Scientist: What surface does the binder cover on this target, the DUF5082 domain-containing protein from Weissella?

Colleague: A long, mostly helical face, where hydrophobic side chains lie among charged ones. The binder lays two helices along it. Every structure and binding outcome here is computed, not measured.

Scientist: The target sequence is MGQSELDKVKEAANKAINSKVANFRKEYDSKMGQHKQIAQKLERLKDAKRLAEREMSELNSFKSKVNREVKKTAQGSFKGSRRKKFEQSSEQIIKAVKSEYDKNQDEINALNRKIAKLEFEESSVGGAMAEINATISGLMAAIK

Our starting 72-residue minibinder, the initial parent sequence, is MTERNKKRLKRLEKLIDKWGDDAVKNGDFKNDEEWQKKIKKRTDAIKKELLGSFEKFLEKLEKVQKILEEVS

This is the structural model for those sequences.
């Protein structure tokens, strides 16, 4: 093979490598965009979690207040079967507030599961980006 | 406030109204209109305080609900 033909073979090989590198850089940029979107969603979800946990503390205080005020009303005001009927009506309010407390806890649990899922996805995308960079580095080292 | 959270507030209001009515109906009243007024005043004050507190809680919870919808 003559010198000019060897130069053409090298140029064609380098052109193919450069084309592959360009494609991998586009894929890297796409993954970077995905990574940034996941990070932004995580920041917002973690803020929502902090707010929800603060509100959970306030709702627990509210639940305790309802229990106290309803029981105080019963203690000084009622006798016999009338007291029992009032206490039964009071229990319905206490149960309703406890149901609202449990709903809020369920929402926090769901929020934690969503955060864990997105953290796994963020790590997976980050790993893919590192792998693409390693491939690019290997291809660039092959250019003659 | 969302319709979902308005319904939650209305449900609690209905239960507190029933509770207040039951307090007046089942109170130990020997011919005492003043005692009935005292019990109603107390249950109305508790109603106002509890519904006000719960409404504020739902308003704050609505911020969390909106973030979850936006992220979904």

What happens with the binder substitutions G27Q/E49Q/L50V?

Colleague: Predicted binding is reduced. In the binder's first helix, Gln27 loses the backbone hydrogen bond glycine makes to target Arg82. In its second, Gln49 still touches target Lys65 but has no charge for a salt bridge, while Val50 keeps leucine's partners, target Phe62 and Val66. The lost polar contacts may be the cost.

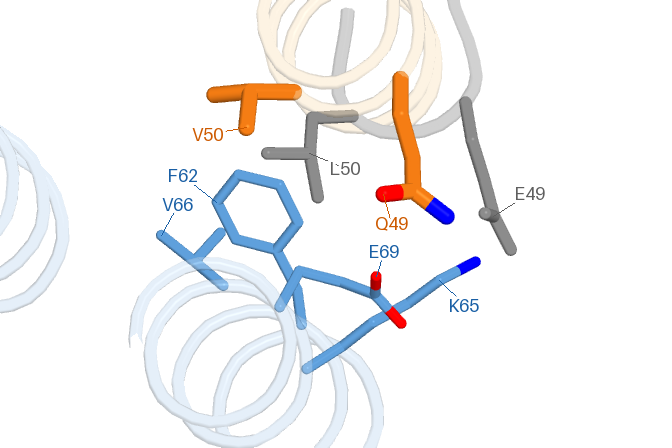
L50V and E49Q near target Phe62, Lys65 and Val66, with old side chains gray, new ones orange and target residues blue. Throughout, dashed lines are the polar contacts of just the one model drawn; some don't hold up in repeat predictions, and the text doesn't count them.

Scientist: What about R4W/I16E/L50Y?

Colleague: Predicted binding is sharply reduced, and no reliable pose emerges. In the parent sequence, Arg4 and Ile16 only graze target Glu107 and Ile93. A charge beside that isoleucine, or a larger ring at 50, could be unfavorable, but there are no new contacts to check.

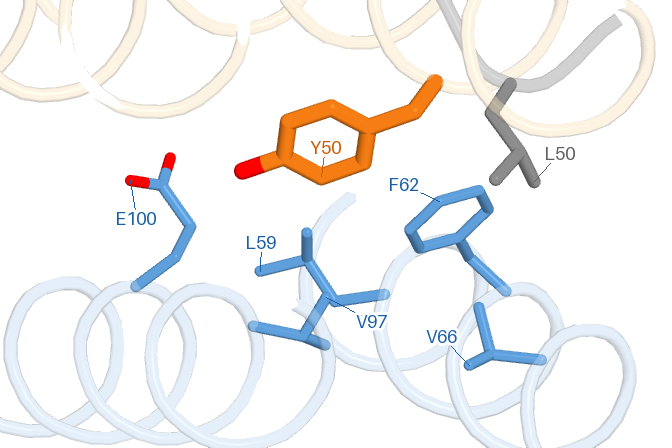
L50Y with target Leu59, Phe62, Val66 and Val97.

Scientist: And R8S/W19G, both in the first helix?

Colleague: This pair is predicted to diminish binding greatly, leaving the binder's placement uncertain. Binder Arg8 normally forms a salt bridge with target Glu100. Binder Trp19 lies against target Val70, Thr73, Phe86, Ser89 and Ile93 and hydrogen-bonds to Ser90. Glycine offers no side chain for that patch and tends to destabilize helices, so it is my main suspect.

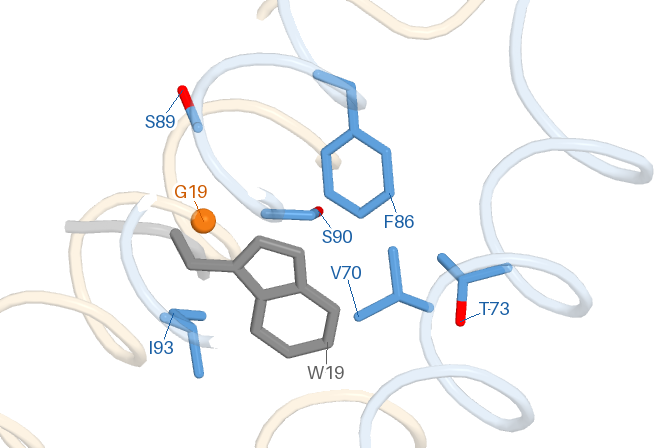
W19G with target Phe86, Ser89, Ser90 and Ile93.

Scientist: How does W19H/R42Q/E49W fare?

Colleague: It is predicted to diminish binding, and the binder shifts. His19 leaves the tryptophan's patch for target Gln92. Binder Gln42 and Trp49 trade salt bridges to target Glu69 and Lys65 for packing, the former on target Thr73 and Phe86, the latter on Phe62 and Val66. That apparently fails to compensate.

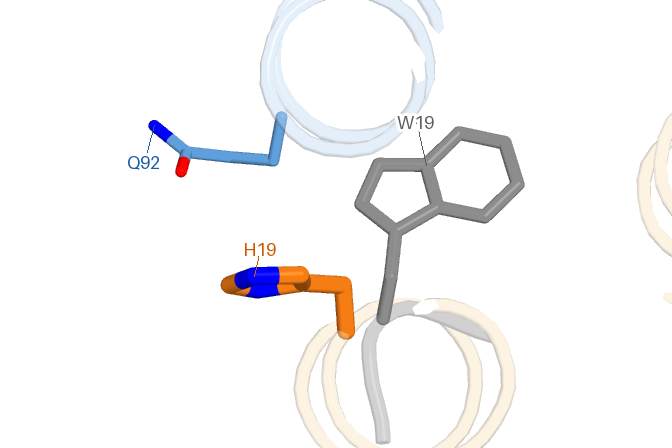
W19H near target Gln92, with the old binder laid onto the new pose.

Scientist: What does R42K/E49D/V71N do?

Colleague: Predicted binding is essentially unchanged. Binder Lys42 makes no stable contact, but Asp49 preserves the salt bridge to target Lys65. In the binder's tail, Asn71 keeps valine's packing on target Lys41 and Leu45 and adds hydrogen bonds to Arg44 and Lys114. Gains and losses may cancel, and the parent sequence stays.

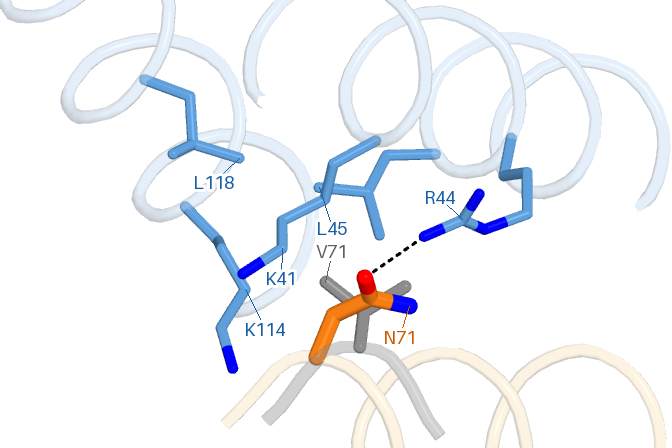
V71N among target Lys41, Arg44, Leu45 and Lys114.

Scientist: And the candidate with R8Y/I16T/L50Y?

Colleague: Here predicted binding is reduced. Binder Tyr8 gives up the salt bridge to target Glu100, though it packs there and hydrogen-bonds to the Ala96 backbone. Binder Thr16 touches target Ile93, and Tyr50 extends beyond leucine's partners to target Ile93 and Val97. Tyrosine at 50 can therefore be placed, but its extra reach doesn't rescue this combination.

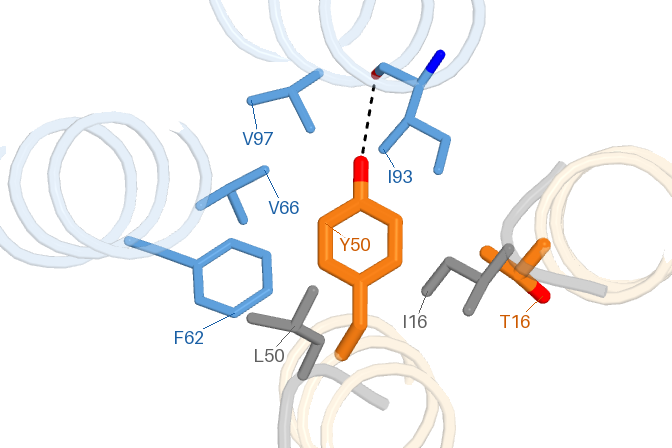
L50Y and I16T with target Phe62, Val66, Ile93 and Val97.

Scientist: What comes of R8N/N26D/V64Y?

Colleague: They leave predicted binding about the same. Binder Asn8 replaces the salt bridge to target Glu100 with a hydrogen bond, and Asp26 keeps asparagine's contacts with target Phe78 and Arg82. Late in the second helix, Tyr64 exchanges target Leu51 for Ala48, keeps Ala52, and hydrogen-bonds to Asn104 and Glu107. Arginine at 8 seems replaceable, at least in this company.

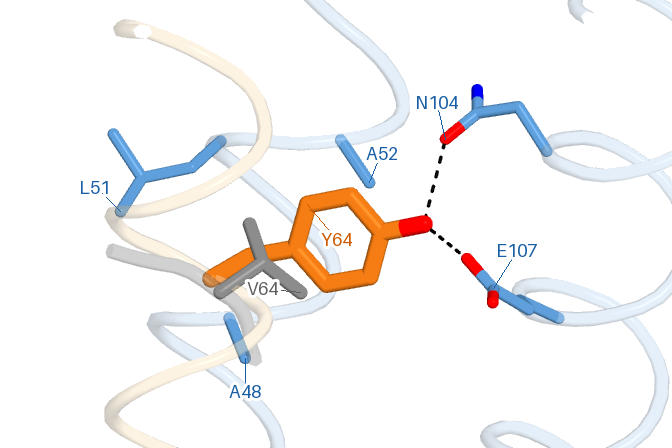
V64Y with target Ala48, Ala52, Asn104 and Glu107.

Scientist: How about R42Y/V71I?

Colleague: That candidate is predicted to diminish binding. Binder Tyr42 abandons target Glu69's charge for backbone hydrogen bonds and packing on target Val70 and Phe86, while Ile71 adds target Lys114 to valine's contacts. Lys42 also lacked the salt bridge without a net penalty, so I suspect the ring instead disturbs neighboring Trp19 in the binder, which loses target Thr73.

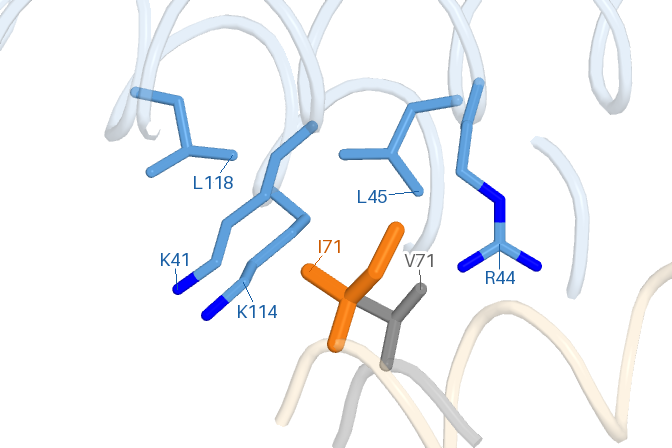
V71I with target Lys41, Leu45 and Lys114.

Scientist: What is the result of L12V/N26K?

Colleague: Predicted binding is reduced. Binder Val12 touches target Glu100, whereas leucine only brushes Ile93 and Val97. Binder Lys26 loses the packing on target Phe78 and Arg82 and makes only glancing contact with Arg82 and Lys85. Repulsion between those positive charges is a plausible cause.

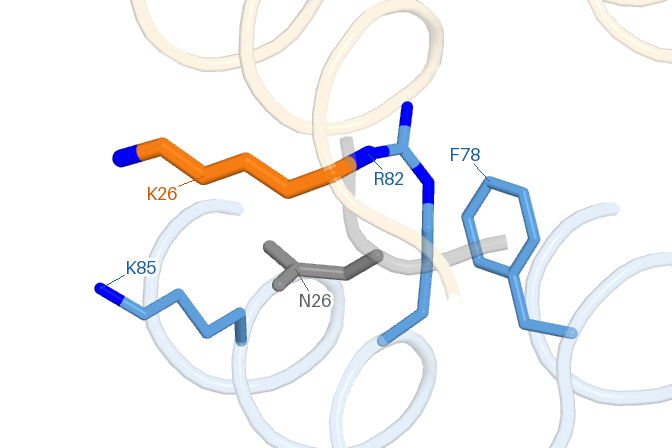
N26K near target Phe78, Arg82 and Lys85.

Scientist: And R11K/I39L?

Colleague: With those, predicted binding is about unchanged. Binder Arg11 only skims target Ala96 and Glu100, and lysine makes no lasting contact. Leu39 just reaches target Thr73, where isoleucine has no regular partner. Conservative substitutions at the rim probably have little to alter.

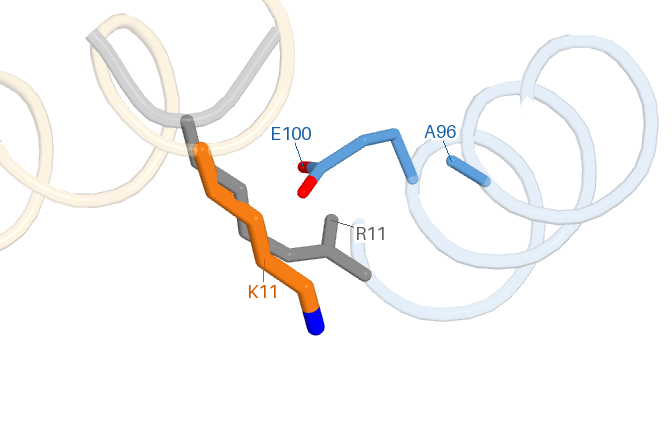
R11K near target Ala96 and Glu100.

Scientist: What does W19V/N26D give?

Colleague: Reduced predicted binding. Binder Val19 still touches target Phe86, Ser89, Ser90 and Ile93, but misses Val70 and Thr73 and cannot hydrogen-bond to Ser90. Binder Asp26 now has only fleeting contact with target Arg82 and Lys85. Since N26D also appeared in a neutral candidate, valine is the likelier cause.

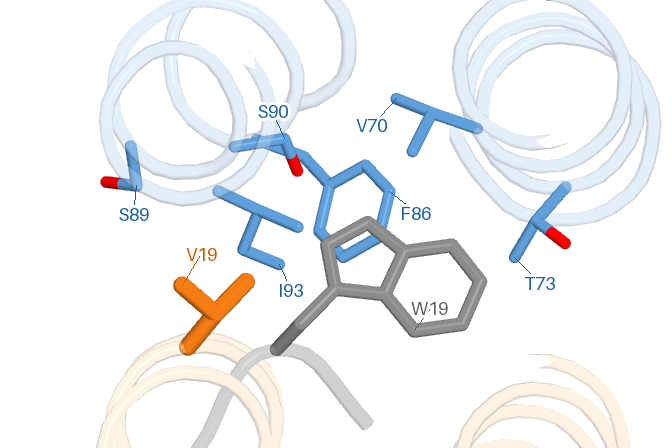
W19V with target Val70, Phe86, Ser90 and Ile93.

Scientist: How does I16L/N26A/L50I fare?

Colleague: It is predicted to boost binding and becomes the parent sequence. Binder Leu16 settles against target Ile93, which isoleucine hardly reached. Ala26 keeps target Phe78 and Arg82 and adds Phe86, while Ile50 keeps target Phe62 and exchanges Val66 for Val97. Binder Arg11 also gains a salt bridge to target Glu100. Closer nonpolar fit may explain the gain, though no single substitution can be credited.

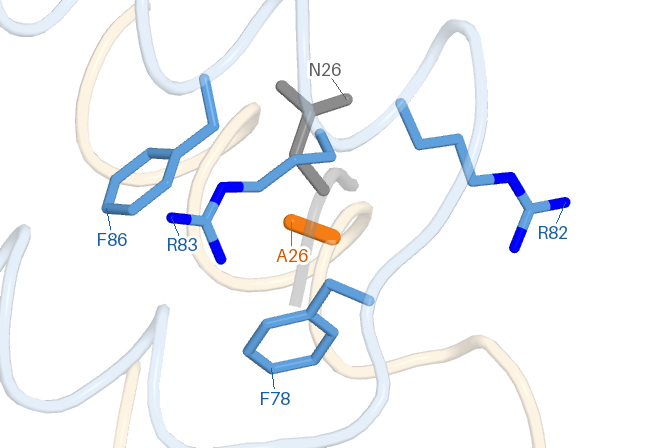
N26A with target Phe78, Arg82 and Phe86, the old binder laid onto the new pose.

Scientist: On that parent sequence, what about W19N/F57K/V71N?

Colleague: Predicted binding is roughly unchanged, so none is kept. Binder Asn19 covers less than tryptophan, but retains target Phe86, Ile93 and the Ser90 hydrogen bond, and adds one to Ser89. That polar link may matter more than size. Binder Lys57 trades much of phenylalanine's packing, including target Met56 and Ile108, for salt bridges to Glu55 and Glu58. Binder Asn71 gains a backbone hydrogen bond with target Lys114.

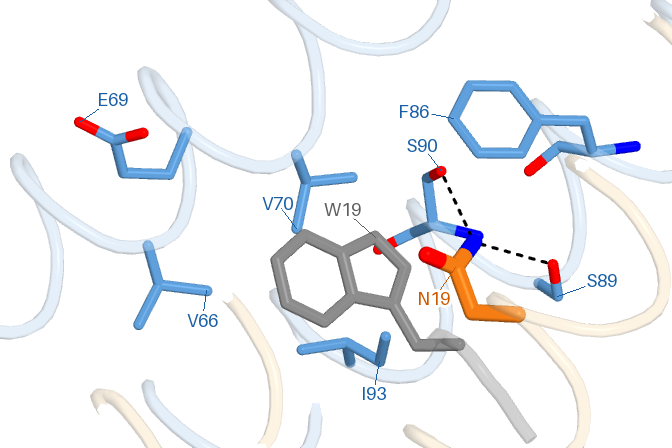
W19N with target Phe86, Ser89, Ser90 and Ile93.

Scientist: And K25E/V71N?

Colleague: Predicted binding is improved, and both join the parent sequence. Near the end of the first helix, Lys25 scarcely meets target Arg82, whereas Glu25 rests against it and forms a salt bridge with target Lys85. Binder Asn71 loses valine's contacts with target Lys41 and Leu118 and finds no steady replacement. The charge reversal is the likelier contributor, although it isn't tested alone.

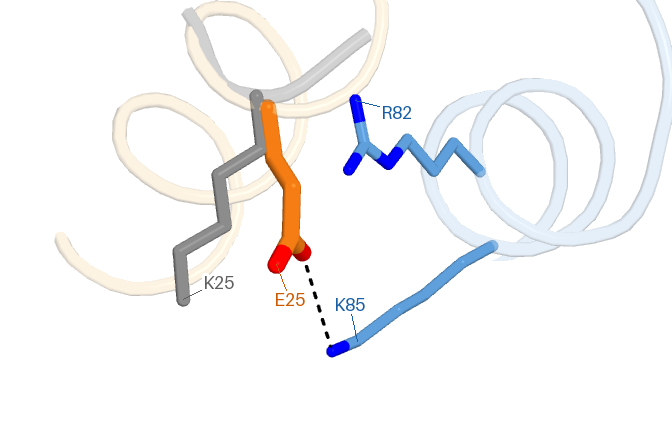
K25E with target Arg82 and Lys85.

Scientist: What happens with I46V/L61N in the second helix?

Colleague: The pose moves, yet predicted binding is largely unchanged, and the parent sequence stands. Binder Val46 lies against target Glu69 just as isoleucine does, and Asn61 hydrogen-bonds to target Glu107, where leucine packs. Both sit beside acidic residues, where hydrophobic bulk may count for little.

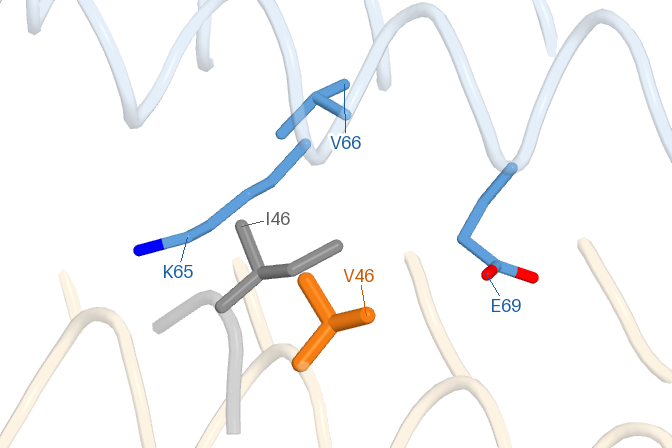
I46V with target Lys65, Val66 and Glu69.

Scientist: How about A23E/K60G?

Colleague: These are predicted to diminish binding. Binder Glu23 loses alanine's contact with target Phe86, an aromatic surface poorly suited to a charge. Gly60 gives up lysine's salt bridge to target Glu55 and its packing on Leu51, keeping only a trace of contact with Ala52. Either loss could be responsible.

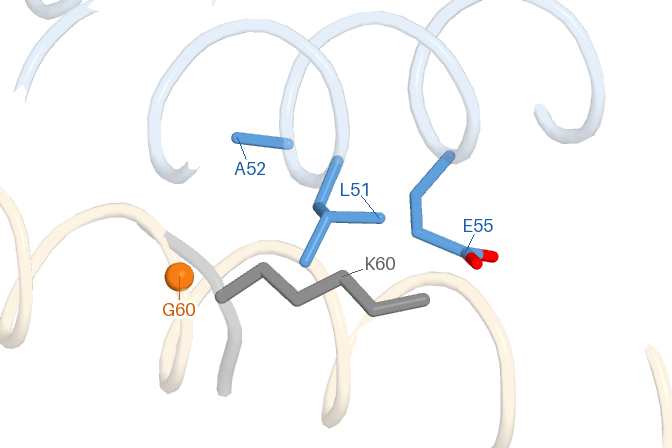
K60G with target Leu51, Ala52 and Glu55.

Scientist: And D22I/W35Y?

Colleague: Predicted binding is much the same, so neither is adopted. Binder Ile22 replaces aspartate's salt bridge to target Lys85 and hydrogen bond to Ser89 with packing on both, and still touches Phe86. Nonpolar contact may offset the lost bonds. Neither ring at binder position 35 has a steady target partner.

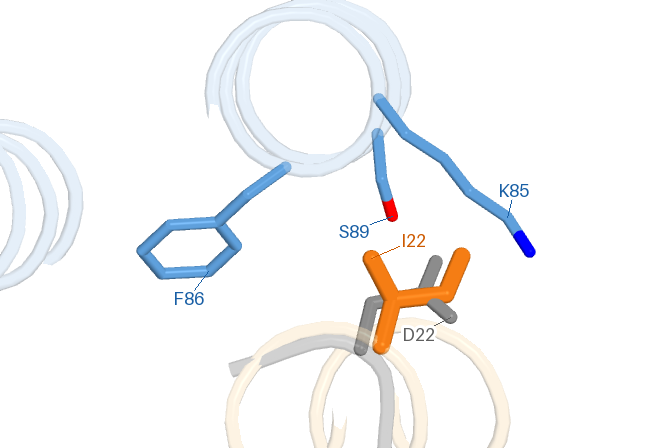
D22I with target Lys85, Phe86 and Ser89.

Scientist: Which design is best overall?

Colleague: The one carrying I16L/K25E/N26A/L50I/V71N. Its predicted binding is greatly improved over the start, and its modelled interface is confident. Its sequence is MTERNKKRLKRLEKLLDKWGDDAVEAGDFKNDEEWQKKIKKRTDAIKKEILGSFEKFLEKLEKVQKILEENS

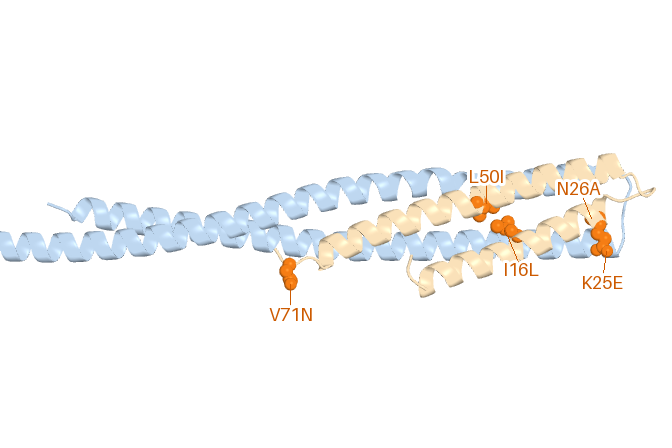
The whole final complex, with the target pale blue, the binder pale orange and side chains that differ from the start as orange spheres.

Scientist: So what does this target want from a binder?

Colleague: The predictions favor a nonpolar core with matched charges around it, though substitutions came in groups, so each preference is an inference. On the binder's first helix, position 19 should touch target Phe86 and Ile93 while hydrogen-bonding to Ser90, as tryptophan and asparagine do. Leucine suits 16, and alanines at 23 and 26 fit against target Phe86. Glutamate at 25 complements target Arg82 and Lys85, while Arg8 pairs with target Glu100.

On the second helix, they favor isoleucine at 50 against target Phe62 and Val97, an acid at 49 for target Lys65, and lysine at 60 for target Glu55. Binder Phe54, Phe57, Val64, Ile67 and Leu68 continue the packing along the target, though 57 and 64 tolerate alternatives.

They argue against glycine, histidine or valine at 19, glutamate at 16 or 23, lysine at 26, tyrosine at 42 or 50, and glycine at 60. Extra contacts alone don't ensure better predicted binding.